The binder covered a helical face of a MarR family transcriptional regulator from Streptomycetaceae, along with the neighbouring strands and loops. It was a 64-residue minibinder whose first helix supplied most of the interface.

Target sequence: MEHPEQRSDEPRDWTDGHVERWRPVLPHLDPDIEGAVTRMNKLTRHLRRVREQGVADYGLQKHEFDTLHELAGRGGHALPSELRADLNLAPASVTGRLEALERRGFVVRTPSTEDRRRVDVELTEAGLEAWREALDVVGREEHRLLGVLAPEERRLLSDLLRRVLLAAEAPDSADTPGPGGQPKPRP

Starting binder: ELSQEDRNWAGFMKESKPVHKAFRAIWRMRKSGEISQAEYERLLAELQARNRYLQRKYGLSSDD

A model of the two together, with the target as the first chain:
Amino acid sequence: MEHPEQRSDEPRDWTDGHVERWRPVLPHLDPDIEGAVTRMNKLTRHLRRVREQGVADYGLQKHEFDTLHELAGRGGHALPSELRADLNLAPASVTGRLEALERRGFVVRTPSTEDRRRVDVELTEAGLEAWREALDVVGREEHRLLGVLAPEERRLLSDLLRRVLLAAEAPDSADTPGPGGQPKPRP
Amino acid sequence: ELSQEDRNWAGFMKESKPVHKAFRAIWRMRKSGEISQAEYERLLAELQARNRYLQRKYGLSSDD
Repeated sequence: MEHPEQRSDEPRDWTDGHVERWRPVLPHLDPDIEGAVTRMNKLTRHLRRVREQGVADYGLQKHEFDTLHELAGRGGHALPSELRADLNLAPASVTGRLEALERRGFVVRTPSTEDRRRVDVELTEAGLEAWREALDVVGREEHRLLGVLAPEERRLLSDLLRRVLLAAEAPDSADTPGPGGQPKPRP
Repeated sequence: ELSQEDRNWAGFMKESKPVHKAFRAIWRMRKSGEISQAEYERLLAELQARNRYLQRKYGLSSDD
């Protein structure tokens, strides 16, 4: 009982074995869908672990890094309401995160230029440095991993994932269950 | 031994540091009134363009 078939030109990973084991159990299993989903899950877990390592070197929790990251993306400043929206947080959650970051010297809160009853949240120099150092760890690994792909392959991967993610994030292009439901306002 | 991708990322991080610091600096100048909103917007666009240039220089962007 032997199959001397040659497979030397394509590397095999753990997921190939996983798909083979599950096909008899789930006869409708699409090996390409299962392979893609399993590998996406493994890559996401890997990158999360690397991020956690990078932020741990600076004593940051993941949500603190995420807050600094959004501030940096806005040029180093934002209103708390903007950060709530960016981070998809409940309204009460952002204040405690900002207080912790301010105690660490990573942000300051100052009166807004346009409405003095509101505050701007601003990165400090220390906050920018902490963000850049954690970003360096995560970004280095991301570019190392995707660097095994040619530039056009990276572009194709990104395009395919955009299509799939749009299906997941816009249930209202399929959101509304049917014409009998309460219609949403349209722009 | 560092891969080319590692060297590219390290180069980007090194050269982008003053650009990222400058984002913070121009906001503080706008808030203090040292520059106008129009000047702030012009400087912001220049910093964004420089950051995009650095990304292209180090092979980190498909947008050319």

All structures and effects on binding described here were computed, and none was measured in an experiment. Each candidate was made from the current lead, initially the starting binder, and compared with it.

## Candidate 1: M13H

M13H was predicted to bind far worse. On the binder's first helix, M13 had rested against target R132, L135 and D136, with a backbone hydrogen bond to R132. Histidine left no reliable binding arrangement, perhaps because its short, polar ring could not fill that patch. The starting binder remained the current lead.

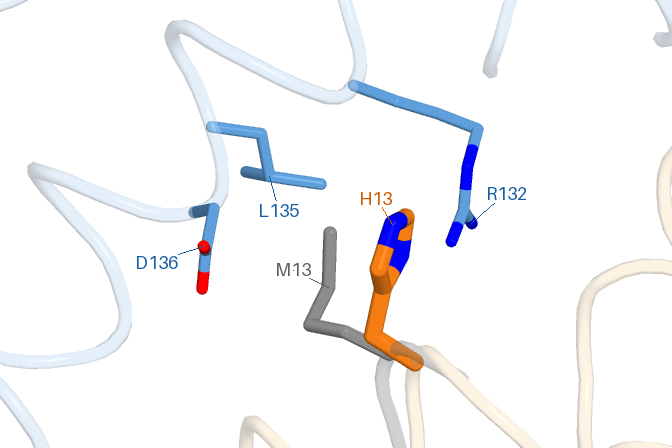
M13H overlaid on the earlier pose, with the old side chain gray, the new one orange and target R132, L135 and D136 blue. These views use one predicted model apiece and draw its polar contacts as dashes; the discussion ignores those that don't recur across predictions.

## Candidate 2: F23H

F23H came out far behind in the prediction and was dropped. Binder F23, also on the first helix, had lain against G75 in a target loop. Glycine leaves backbone accessible to a flat, nonpolar ring, and the more polar histidine probably covered it poorly. The binder could no longer be placed with confidence.

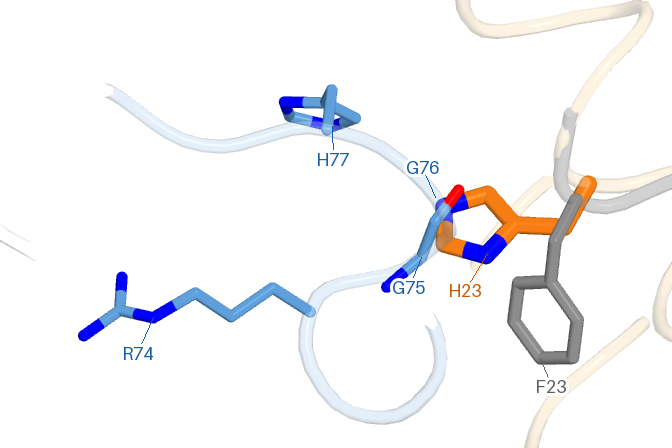
F23H overlaid on the earlier pose, beside target R74, G75, G76 and H77.

## Candidate 3: R24L

With R24L, the design was predicted to bind better. The first-helix arginine had hydrogen-bonded to the backbone of target L123 and touched T124. Leucine instead nestled against target L123 and L128, while binder H20 also gained contact with L128. Covering those nonpolar side chains apparently outweighed the lost hydrogen bond. This candidate became the current lead.

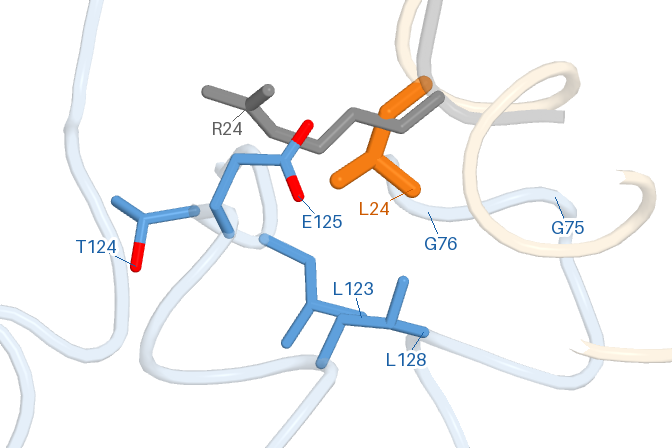
R24L near target L123, T124, E125 and L128.

## Candidate 4: M13K

The prediction put M13K behind the current lead. Lysine kept the backbone hydrogen bond to target R132, added one to the backbone of E133 and formed a salt bridge with D136. Binder D6 also paired with target R140. However, methionine's packing disappeared, as did the hydrogen bonds from binder W9 to target D136. The new polar contacts seemingly did not repay those losses, and methionine stayed.

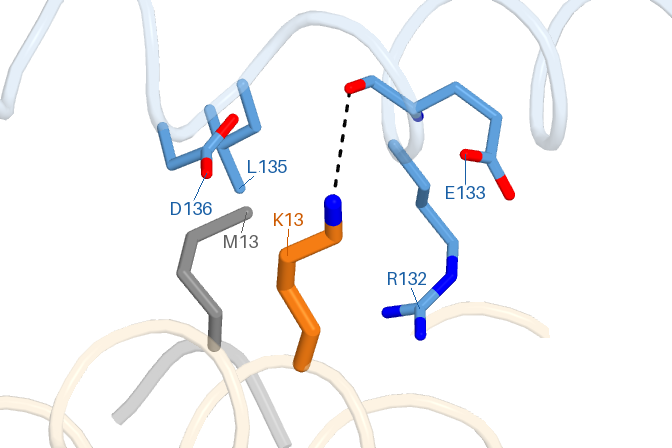
M13K beside target R132, E133, L135 and D136.

## Candidate 5: M13V

M13V was predicted to bind worse and was not kept. Valine preserved the backbone hydrogen bond to target R132 and the contact with D136, but no longer packed against R132. Its short, branched side chain probably lacked the reach, and valine is also less comfortable in a helix.

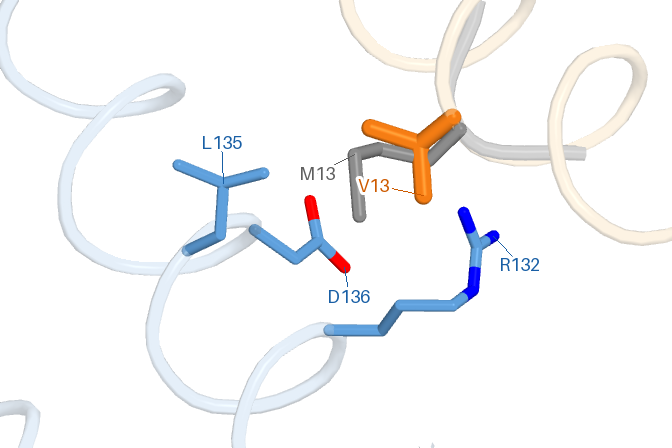
M13V with target R132, L135 and D136.

## Candidate 6: E5A, M13R, F23M

Together, E5A, M13R and F23M fell far behind in the prediction. In the current lead, binder E5 touched target H143 and G147, M13 met target R132 and D136, and F23 covered target G75. Changing all three gave no dependable complex. A charge at 13 and the loss of the ring at 23 were plausible causes, but their effects could not be separated. None was carried forward.

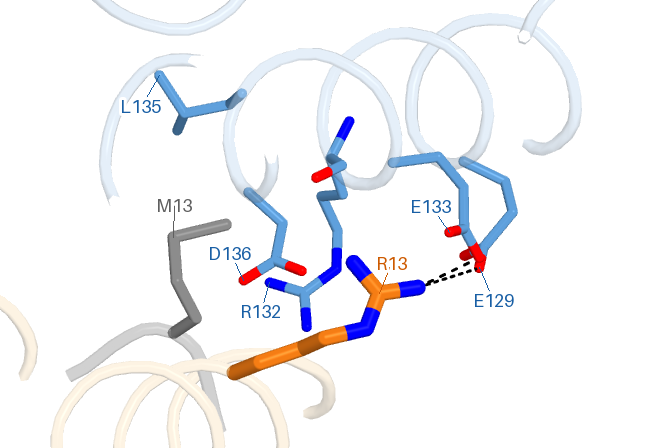
M13R among target E129, R132, E133, L135 and D136.

## Candidate 7: W9R, M13Q, L24F

The combination of W9R, M13Q and L24F was predicted to bind far worse and was discarded. Binder W9 had spread across target L135, D136, G139, R140 and H143, hydrogen-bonding to D136. Arginine would replace that broad ring with a positive charge near target R140. Glutamine made binder position 13 more polar, and phenylalanine added bulk where leucine had met target L123 and L128. The placement was uncertain, and no single mutation could be blamed.

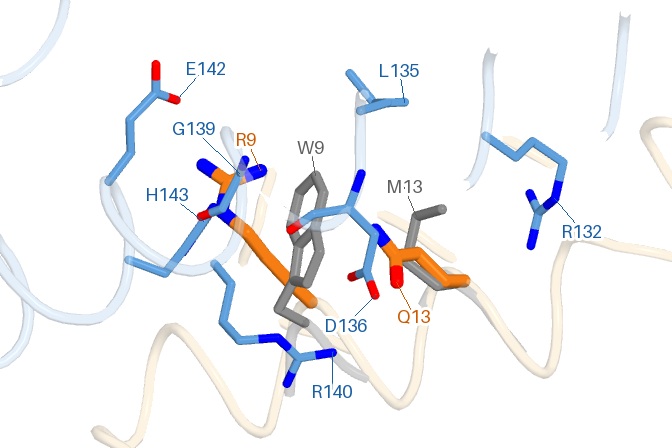
W9R and M13Q overlaid on the earlier pose, along target R132, L135, D136, R140 and H143.

## Candidate 8: E5D

E5D came out about level in the prediction. Near the start of the first helix, glutamate had leaned on target H143 and G147, whereas the shorter aspartate only grazed them and R154. That packing appeared to contribute little, and the current lead stood.

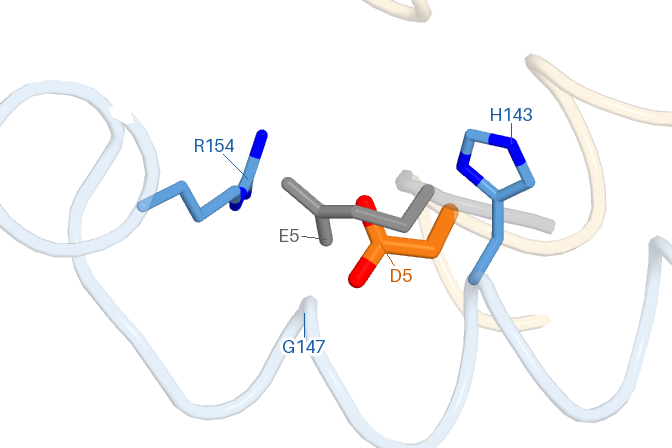
E5D near target H143, G147 and R154.

## Candidate 9: E5F, D6E, W9R

Predicted binding was far worse with E5F, D6E and W9R, so none was kept. The mutations put a large ring near target H143 and G147, lengthened an acid near target R140 and R144, and removed the binder's well-connected tryptophan. No convincing complex emerged. W9R, shared with candidate 7, was the natural suspect, although neither candidate isolated it.

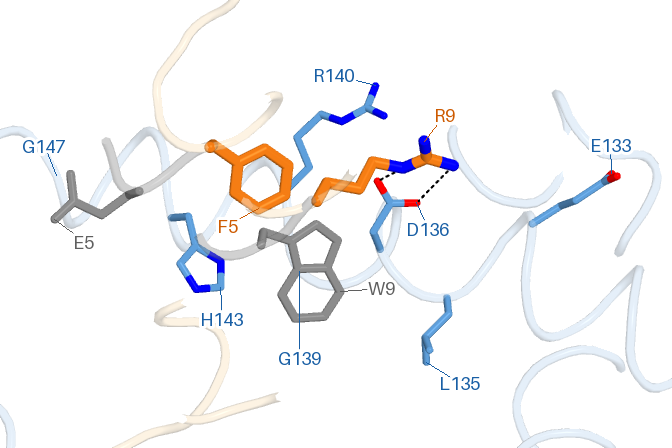
W9R and E5F with target D136, G139, R140, H143 and G147.

## Candidate 10: E5Q

E5Q left predicted binding essentially unchanged and was not adopted. Neutral glutamine still touched target G147 but no longer rested on H143. Together with E5D, this suggested that neither charge nor exact length mattered much at binder position 5.

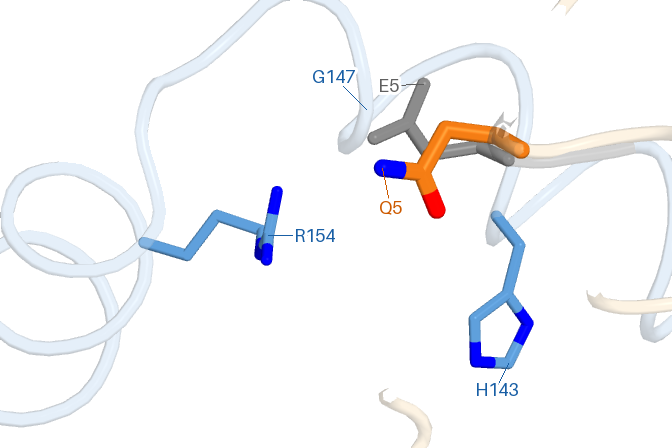
E5Q beside target H143, G147 and R154.

## Candidate 11: L24S

L24S landed far behind the current lead in the prediction. Leucine had covered target L123 and L128, and with serine the binder found no trustworthy position. A small hydroxyl-bearing side chain presumably left that nonpolar patch unfilled. Leucine was retained.

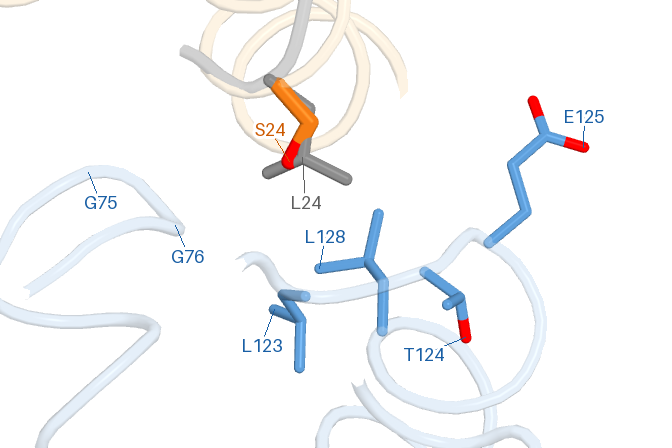
L24S near target L123, T124, E125 and L128.

## Candidate 12: D6E

On its own, D6E was predicted to bind better and joined the current lead. Aspartate, early in the first helix, had only brushed target R140 and R144. Glutamate settled against R144, and binder E5 gained contact with target R154. The extra methylene probably supplied useful reach toward this basic patch. The same mutation had been part of candidate 9, a reminder that a poor combination can contain a helpful change.

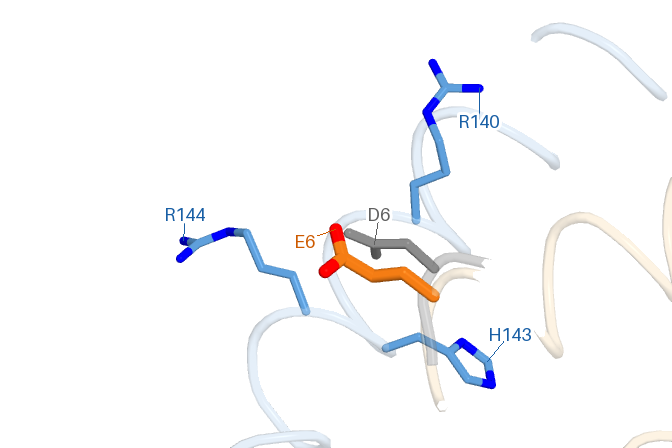
D6E with target R140, H143 and R144.

## Candidate 13: M13W

M13W came out ahead in the prediction and was carried forward. Tryptophan kept methionine's contacts with target R132, L135 and D136, reached W131, and added a hydrogen bond to the backbone of R132. Binder W9 gave up its contact with target L135 and its bond to the D136 backbone. The large indole seemed to offer nonpolar coverage that histidine, lysine and valine had not, while still donating a hydrogen bond.

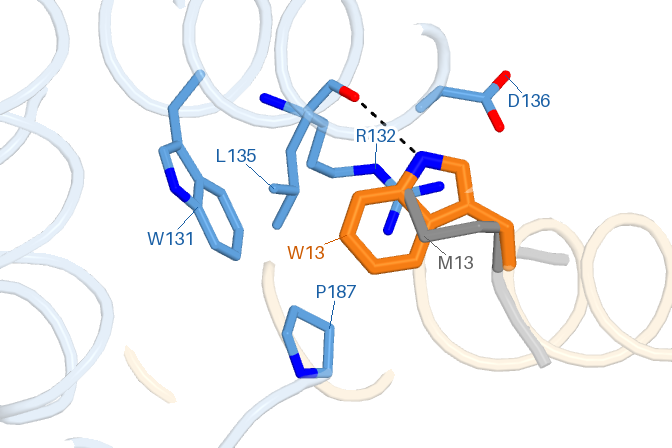
M13W among target W131, R132, L135 and D136.

## Candidate 14: E5A, R30Y, L44F

The candidate carrying E5A, R30Y and L44F was predicted to bind better and became the current lead. On the binder's second helix, L44 had made no lasting target contact, whereas phenylalanine reached target R74 and G75. Alanine gave up the packing of binder E5 and its salt bridge to target R154. Tyrosine lost the salt bridge from binder R30 to target E114 and merely skimmed T113. Binder W9 also stopped packing against target D136. The new loop contact might have outweighed these losses, but the gain could be credited only to the trio.

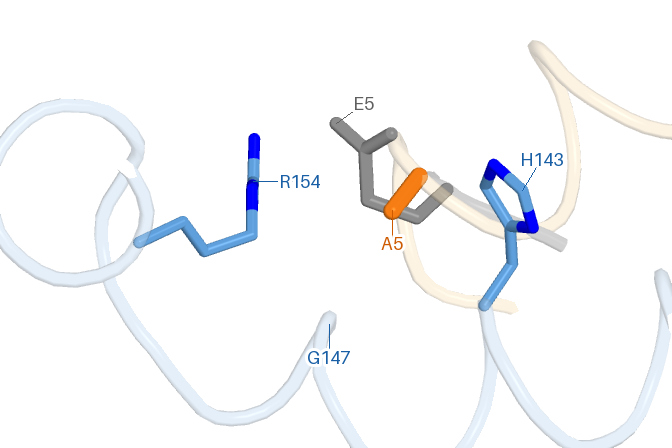
E5A near target H143, G147 and R154.

## Candidate 15: G11A, W13M, N51E

G11A, W13M and N51E together finished roughly even in the prediction, leaving the current lead in place. Binder positions 11 and 51, on the first and second helices, had no persistent target contact before or after. Methionine lost target W131 and the extra bond to R132, while binder W9 regained packing with target L135 and D136. That recovery, or a helix steadied by alanine, might have offset the loss of tryptophan.

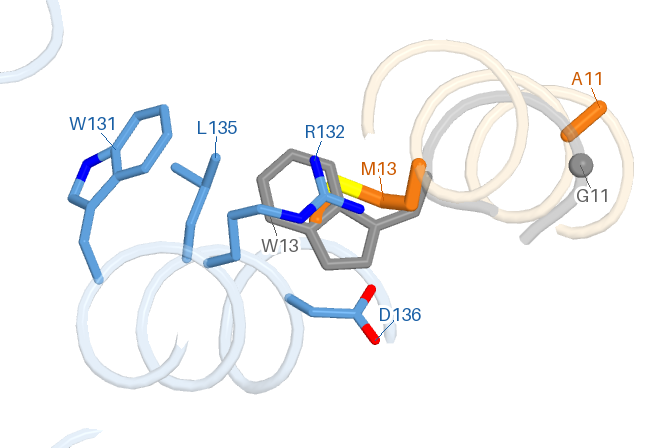
W13M and G11A with target W131, R132, L135 and D136.

## Candidate 16: L24R

L24R was predicted to bind far worse and was rejected. Leucine had been seated against target L123, E125 and L128, and restoring arginine left no credible bound arrangement. This fitted a preference for nonpolar packing there, although the contacts did not explain why the starting binder had accommodated arginine and this one could not.

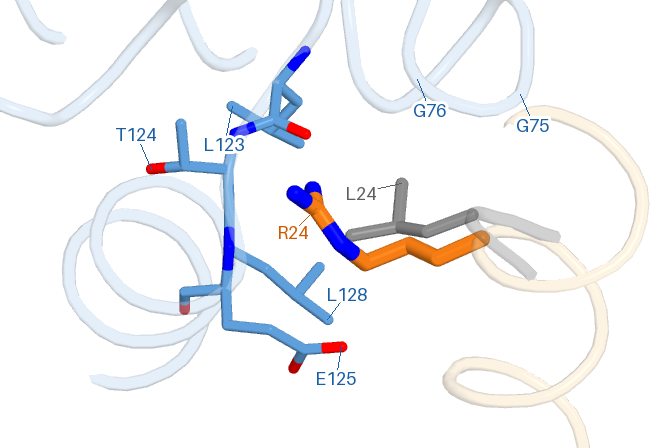
L24R overlaid on the earlier pose, beside target L123, T124, E125 and L128.

## What the predictions favored

Candidate 14 was the best overall and was predicted to bind far better than the start, in a confidently modelled complex. It carried E5A, D6E, M13W, R24L, R30Y and L44F.

Final binder: ELSQAERNWAGFWKESKPVHKAFLAIWRMYKSGEISQAEYERLFAELQARNRYLQRKYGLSSDD

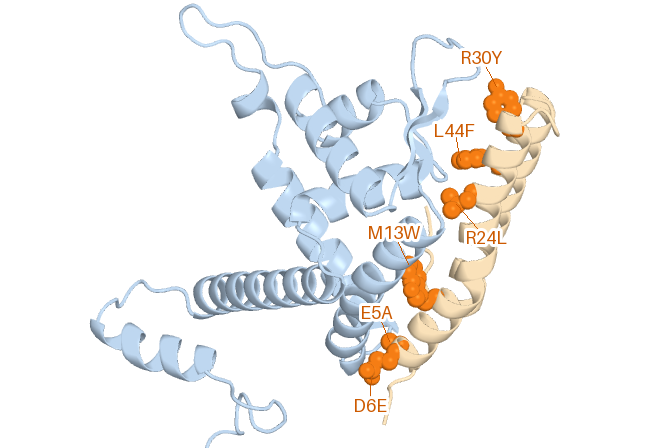
The final complex, with the target pale blue, the binder pale orange and side chains that differ from the start as orange spheres.

The predictions favored a binder helix with substantial nonpolar side chains along one face. Single mutations supported leucine at 24 against target L123 and L128, phenylalanine at 23 over target G75, and tryptophan at 13 beside target W131 and R132, with methionine the next choice. Glutamate at 6 was preferred to aspartate near target R144. Binder W9 along the target helix and F44 on the target loop also looked valuable, though both were changed only in combinations.

Polar contacts, never tested by mutation, accompanied that packing. Binder S16 and H20 hydrogen-bonded to target R132, binder W27 to target E122 and binder Y40 to target H77, while binder K31 paired with target D120 and E122.

Binder position 5 tolerated modest changes. The predictions disfavored short or charged residues at 13, histidine at 13 or 23, serine or arginine at 24, and probably arginine at 9. At 13 and 24, nonpolar coverage appeared to be worth more than the polar contacts a charged side chain could add.